The binder covered a largely helical surface on an HTH hxlR-type domain-containing protein from Halobacteria. Methionines and other nonpolar side chains lay along this surface, with polar and charged groups around them.

Target sequence: MADTLSEYFQRRGSLGVLIVLKGGPHRFTDLAEALHISESTLTARLGEARDFGLITPEIDEQETSVGDQYRITERGQYVVRKMEQLEMEHAYRTMLDMHAQVENGRGELIKWIGEDDVRETIARCSDSDPYVDAFGEDVTNSSRSEVDRGADEFFTKE

Starting binder: MDLESMSAEELISLLRRLANRFIRHQDEMSKEDRSSLARLIFRVKRRLEELGLADRKSESYKIMYEFFFDLYFRYDGDPFAIFN

The two are predicted to dock like this:
Amino acid sequence: MADTLSEYFQRRGSLGVLIVLKGGPHRFTDLAEALHISESTLTARLGEARDFGLITPEIDEQETSVGDQYRITERGQYVVRKMEQLEMEHAYRTMLDMHAQVENGRGELIKWIGEDDVRETIARCSDSDPYVDAFGEDVTNSSRSEVDRGADEFFTKE
Amino acid sequence: MDLESMSAEELISLLRRLANRFIRHQDEMSKEDRSSLARLIFRVKRRLEELGLADRKSESYKIMYEFFFDLYFRYDGDPFAIFN
């Protein structure tokens, strides 16, 4: 049976949770945005990290909103000190920056694709792409090949 | 290798060579060797960052982006798995 903490640190986002929280308490939405993972994934990682005692909900004596913020515990800090010896934070944050660049670019691409001029231009390219495809469109026009296939059947000609 | 004694040009050249080695030859490496190489790549990038040479338009950033994309595809969209 594998070490359950060992299994945790192989899961998406586990290291990032500790790396971000070592710098102070954070809200769920801030963590999700910083780590570029889905909210369902983050929910699982936070629950697991809490169950292992690595993090705990931040308690605000004025008003408590369970799950509003999380902070790292002494046990979590012990693990983070090993991560610091391994120089993992800088490497992880470098990769978060690279991932953010990809996600920002994806957003800009989607916005650009939604422009009328661009969509019109793309439609003309698809219609005029001759390669190759007998169906006048991408390989998806293979369904038109079904029609062509029917035509083939009366080639019989023979 | 003493990164603090290297010039910016030497550091960028080293970064390129290490990234290329990772991208081209990682299948010939053990998991430990791949992890060690990745850590060295990050250390060189950190040194360039300390010298102010890691902005988004820099050659070092472009090299790191190529390395990041290789990790991204190799680990099925989770490049952070290199730390496992």

All structures and binding outcomes described here were computed, and none came from experiment.

The binder's second helix placed F42 against target A91, T94 and M95. Its third helix laid Y65, F68, F69 and L71 along the target from M95 to V102, and its fourth brought P79, F80 and F83 around target M95. Each mutant was compared with the parent, the best binder up to that point.

## Mutant 1: D78->N

For D78->N, the predicted outcome was essentially no change in affinity. The binder's loop aspartate had packed against target R12 and formed a salt bridge with it. Asparagine, similar in shape but neutral, kept only the packing, suggesting that the charge pair contributed little. The substitution was not kept.

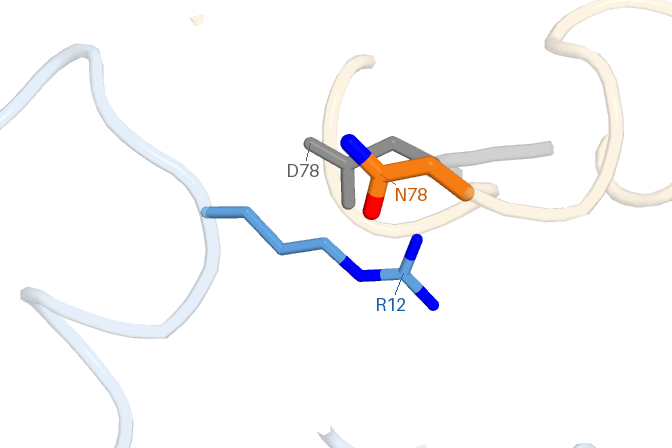
D78->N beside target R12, with the old side chain in gray, the new one in orange and the target in blue. The close-ups each come from a single predicted structure, whose polar contacts are dashed; the text follows the consensus of the predictions, so the two can differ.

## Mutant 2: R56->Q/F68->S

Modelled binding of R56->Q/F68->S was far weaker than the parent's. Binder R56, in a loop, had paired with target D97 and hydrogen-bonded to Q101, while F68 had covered target M95, M98 and H99. No reliable complex emerged. Losing the large ring was a plausible cause, but the two effects could not be separated.

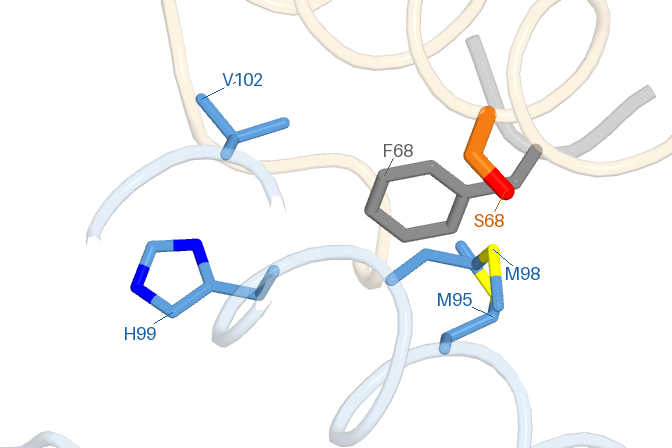
F68->S with target M95, M98, H99 and V102.

## Mutant 3: F42->L

In silico, F42->L looked like a major setback. The phenylalanine had rested on target A91, T94 and M95, and with leucine the binder could not be placed with confidence. Since both residues are hydrophobic, the site probably required the size or flatness of the ring.

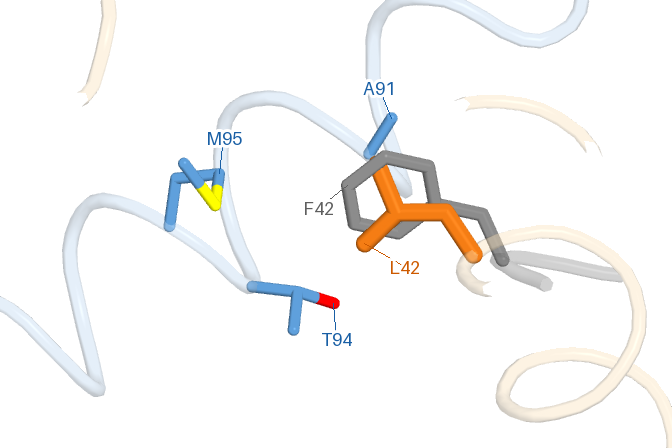
F42->L with target A91, T94 and M95.

## Mutant 4: R56->K/F83->Y

The binder carrying R56->K/F83->Y was expected to bind much less tightly than the parent. Lysine preserved the charge that had faced target D97, while tyrosine added a hydroxyl to a ring nestled among target L15, M88, A91, Y92 and M95. The model gave no dependable pose, and either change could have been responsible.

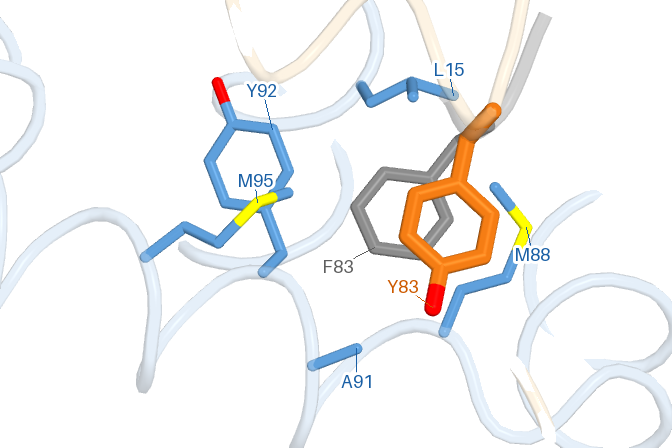
F83->Y with target L15, M88, A91, Y92 and M95.

## Mutant 5: F68->Y/D70->A

Set against the parent, F68->Y/D70->A was predicted to bind more tightly. Binder Y68 kept the ring's contacts with target M95, M98 and H99, reached V102, and formed a hydrogen bond to H99. Neither residue at binder position 70 made steady contact with the target.

Elsewhere, binder E49 gained packing on target H90, while binder K45 and F83 lost touch with target T94 and M88, respectively. A ring with a polar tip seemed well suited to a histidine among nonpolar neighbors, although alanine, which favors helices, may also have helped. This mutant became the parent.

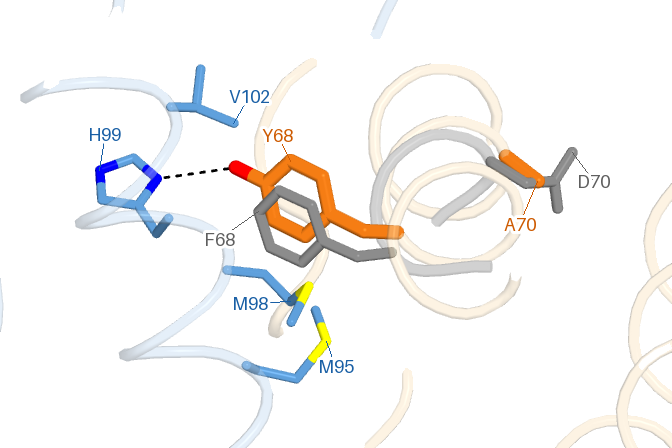
F68->Y/D70->A with target M95, M98, H99 and V102.

## Mutant 6: F69->R/F83->N

For F69->R/F83->N, the prediction was a large loss of affinity. Binder F69 had lain against target V102, and F83 against target L15, A91, Y92 and M95. No credible arrangement was found for the mutant. Both substitutions put polar groups where rings had covered largely nonpolar surface, so both may have hurt.

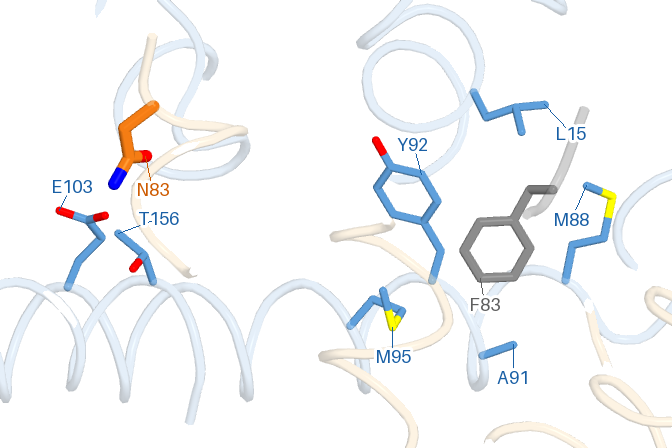
F83->N, with the mutant laid onto the earlier design's pose, near target residues including L15, A91, Y92 and M95.

## Mutant 7: F73->L/P79->A

Computed binding of F73->L/P79->A was on par with the parent's. Leucine gave up the contact of binder F73 with target K157, and alanine only grazed target M95, where proline had packed. Binder K45 regained target T94 as E49 lost its packing on target H90. Neither replaced side chain appeared essential, and the parent was retained.

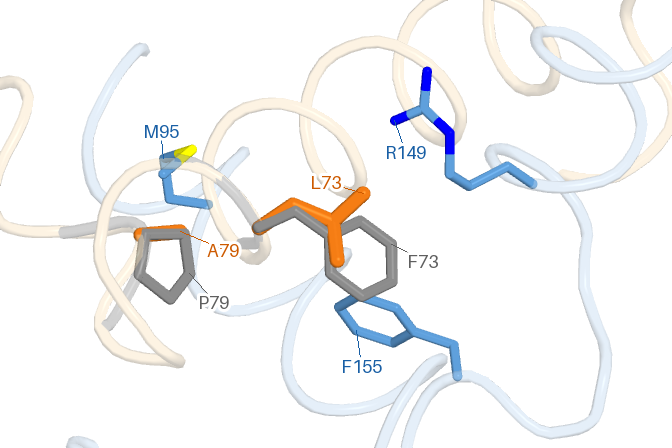
F73->L/P79->A, with the old binder laid onto the new pose, near target M95, R149 and F155.

## Mutant 8: Y68->D

When modelled, Y68->D looked like a severe downgrade. The tyrosine had spanned target M95, M98, H99 and V102, and the mutant had no reliable pose. Aspartate can accept hydrogen bonds, but it was probably too short to cover this patch, and its charge would be costly to bury against methionines.

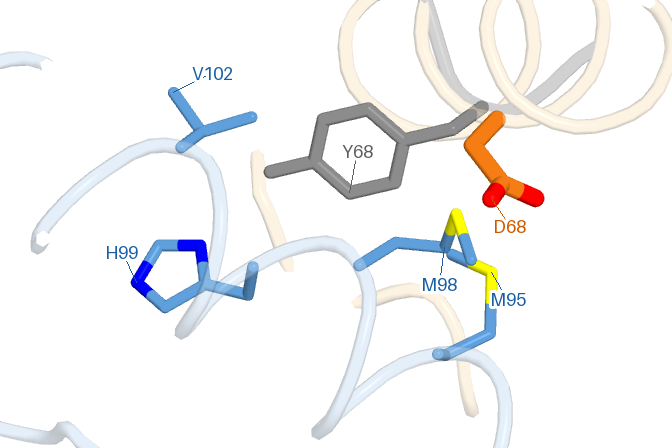
Y68->D, with the mutant laid onto the earlier design's pose, near target M95, M98, H99 and V102.

## Mutant 9: F42->Y/F69->L

The F42->Y/F69->L binder was expected to hold the target less tightly than the parent. Binder Y42 still covered target A91, T94 and M95, but L69 scarcely reached target V102. Among other shifts, binder L71 left target M95 and binder Y61 gained a hydrogen bond to target Q101. The loss could have reflected thinner packing at position 69, the new hydroxyl at 42, or both.

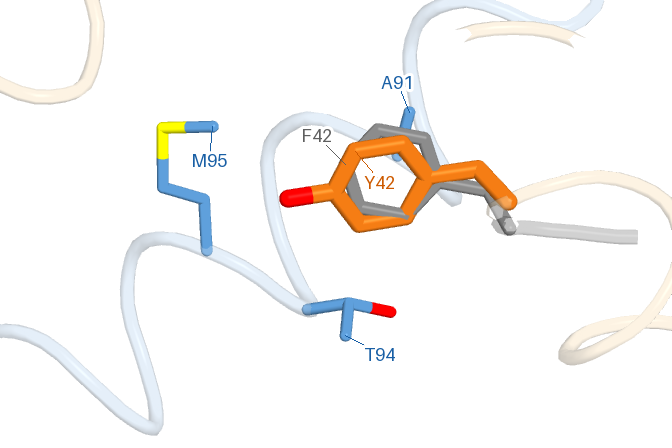
F42->Y with target A91, T94 and M95.

## Mutant 10: F42->I

Compared with the parent, F42->I was predicted to bind far more weakly. Isoleucine touched target A91 but no longer T94 or M95, and binder F83 lost contact with target L15. As with leucine, a branched aliphatic side chain seemed unable to fill the ring's place.

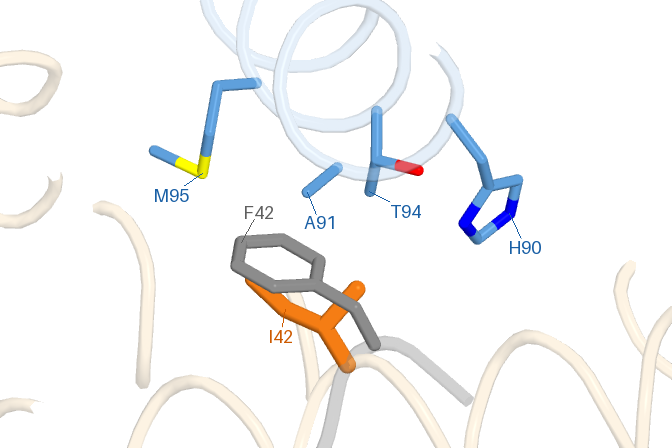
F42->I with target H90, A91, T94 and M95.

## Mutant 11: R56->K

For R56->K, the computed result was about the same affinity. In this parent, binder R56 merely packed on target Q101, without its original salt bridge, and lysine only brushed that residue. This tolerance pointed to F83->Y as the likelier problem in mutant 4, although the parents differed. Arginine was retained.

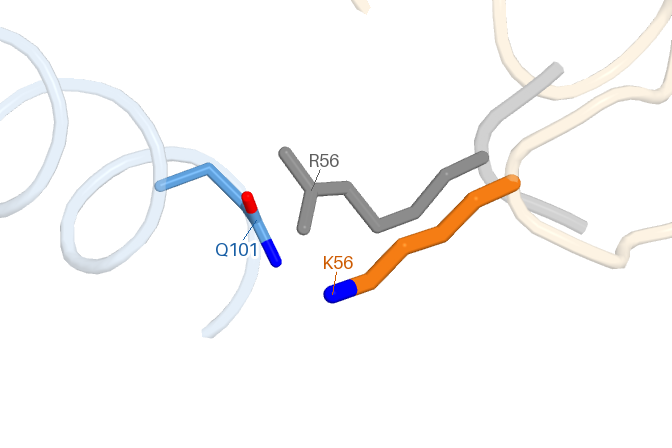
R56->K beside target Q101.

## Mutant 12: F69->I/F83->W

Predicted binding of F69->I/F83->W fell far below the parent's. Binder I69 made only glancing contact with target V102, whereas W83 met the same target residues as phenylalanine had: L15, A91, Y92 and M95. The contacts did not readily explain so large a loss. The bulkier indole may have fitted poorly, but its effect was not isolated.

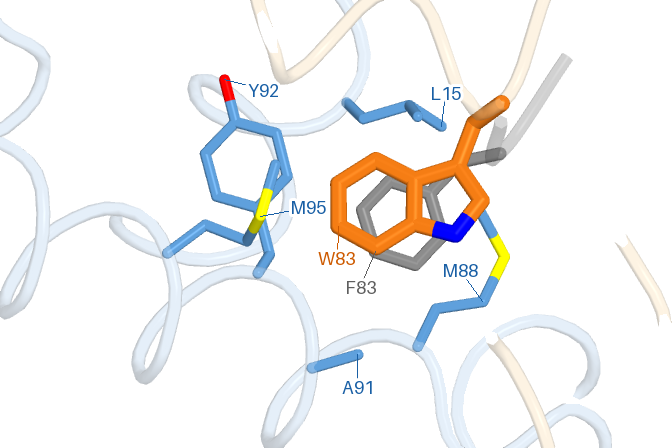
F83->W with target L15, M88, A91, Y92 and M95.

## Mutant 13: F42->M

In the calculation, F42->M appeared to be a large step down. Methionine kept contact with target A91 and T94 but not M95, and a new hydrogen bond from binder Y72 to target R106 did not compensate. A flexible chain had fared as poorly as the branched ones, strengthening the inference that this site preferred an aromatic ring.

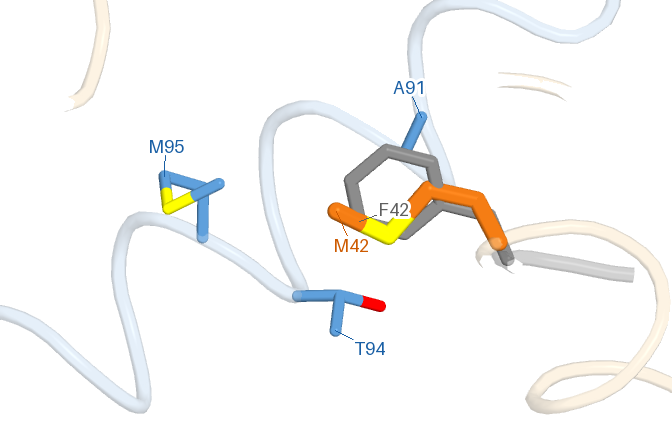
F42->M with target A91, T94 and M95.

## Mutant 14: F83->Y

With F83->Y alone, the binder was expected to bind far less tightly than the parent. The ring kept target L15 and M95 and gained M88, but lost A91 and Y92. Binder L71 and P79 also came away from target M95. The pocket apparently could not accept the hydroxyl without disturbing nearby packing, consistent with the poor predictions for every mutant that replaced F83.

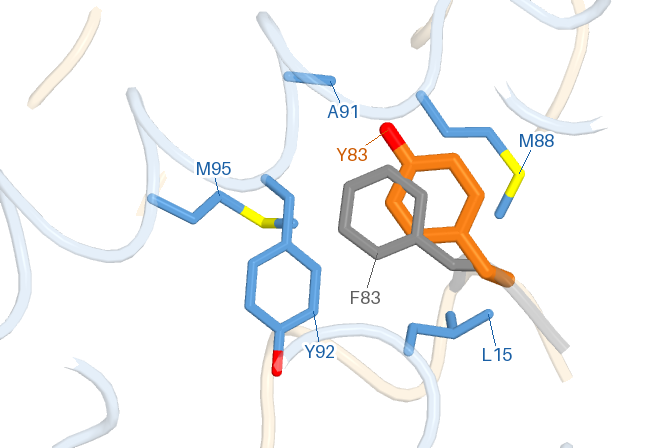
F83->Y with target L15, M88, A91, Y92 and M95.

## Mutant 15: L71->I/D78->V

Relative to the parent, L71->I/D78->V was computed to bind much more weakly. Binder L71 had packed on target M95 and D78 had paired with target R12, but the mutant yielded no trustworthy complex. Because D78->N had been tolerated, lost charge alone was an unlikely explanation. Both new residues branch at the beta carbon, which may have strained the helix or the loop.

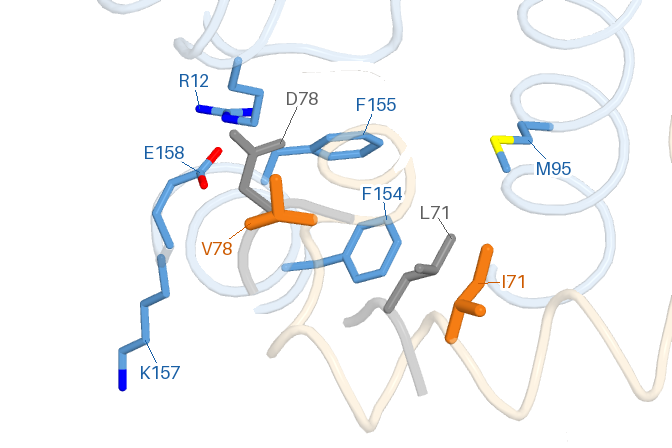
L71->I/D78->V with target residues including R12 and M95.

## Mutant 16: Y72->S/P79->D

For Y72->S/P79->D, the model indicated a steep loss of affinity. Binder Y72 had made no steady target contact, while P79 had rested on target M95. The mutant's position on the target was left uncertain. Since alanine had been tolerated at position 79, a charge beside the methionine was a more plausible problem than the absence of proline, though losing Y72 may also have mattered.

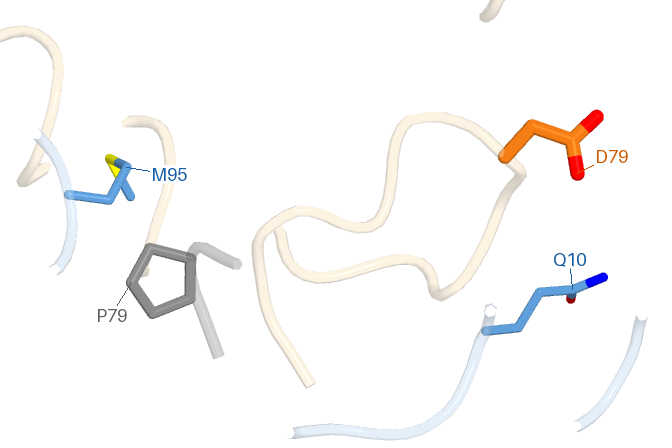
P79->D, with the mutant laid onto the earlier design's pose, near target Q10 and M95.

## Mutant 17: F80->S

Modelled binding of F80->S roughly matched the parent's. The phenylalanine had touched target Y92, M95, L96 and H99, whereas serine touched only Y92. The hydrogen bond from binder Y68 to target H99 and the salt bridge from binder D78 to target R12 also disappeared.

New contacts may have compensated: the backbone of binder G77 hydrogen-bonded to target R12, and binder K45 and F83 reached target T94 and M88. Extensive contact thus did not necessarily make a side chain indispensable. The parent was unchanged.

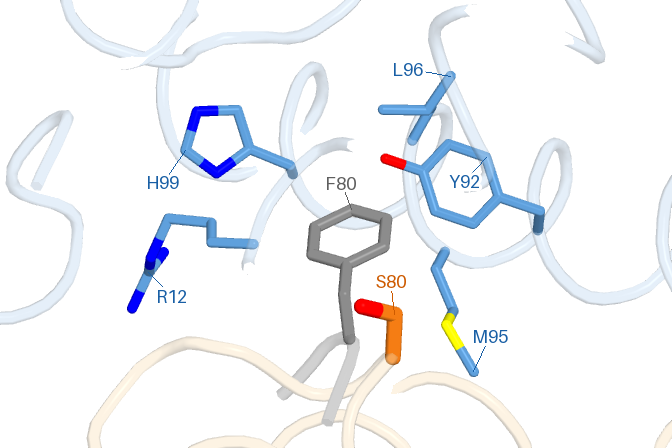
F80->S with target R12, Y92, M95, L96 and H99.

## Mutant 18: Y65->M

In silico, Y65->M looked like an improvement on the parent. The tyrosine had packed on target M98, Q101 and V102, while methionine touched only M98. Binder K45 regained target T94, and binder F42 lost target M95. The contacts did not account for the gain, though a flexible side chain may have settled more easily against M98. The substitution was kept.

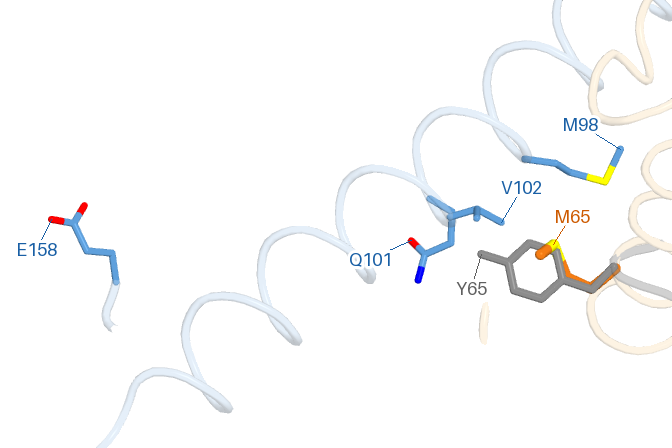
Y65->M with target M98, Q101, V102 and E158.

## The resulting design

The best binder carried Y65->M/F68->Y/D70->A. Its interface was modelled with confidence, and it was predicted to bind far better than the starting design.

Final binder: MDLESMSAEELISLLRRLANRFIRHQDEMSKEDRSSLARLIFRVKRRLEELGLADRKSESYKIMMEFYFALYFRYDGDPFAIFN

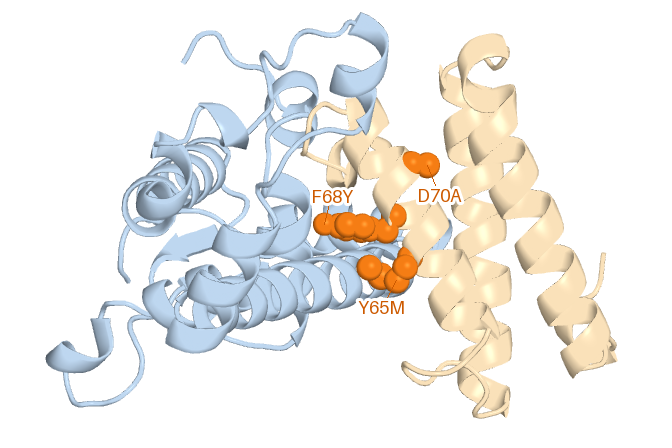
The final complex, with the target in pale blue, the binder in pale orange and the side chains that differ from the start as orange spheres.

## What the target favored

The predictions favored closely fitted aromatic rings along the target's methionine-rich helix. Binder position 42 was best served by phenylalanine against target A91 and T94, and position 83 by phenylalanine among target L15, A91, Y92 and M95. Position 68 called for a ring across target M95, M98 and H99. Tyrosine, introduced together with A70, also supplied a hydrogen bond there. Methionine was preferred to tyrosine at position 65, beside target M98. F69 and L71 seemed worth retaining, although neither was changed alone.

The predictions were more forgiving at binder positions 56, 73, 78, 79 and 80, where the particular substitutions in mutants 1, 7, 11 and 17 made little difference. They argued against aliphatic side chains at 42, an added hydroxyl at 83 and a short, charged residue at 68. Less certainly, they also disfavored other replacements at 83, a charge at 79 and paired beta-branched residues at 71 and 78.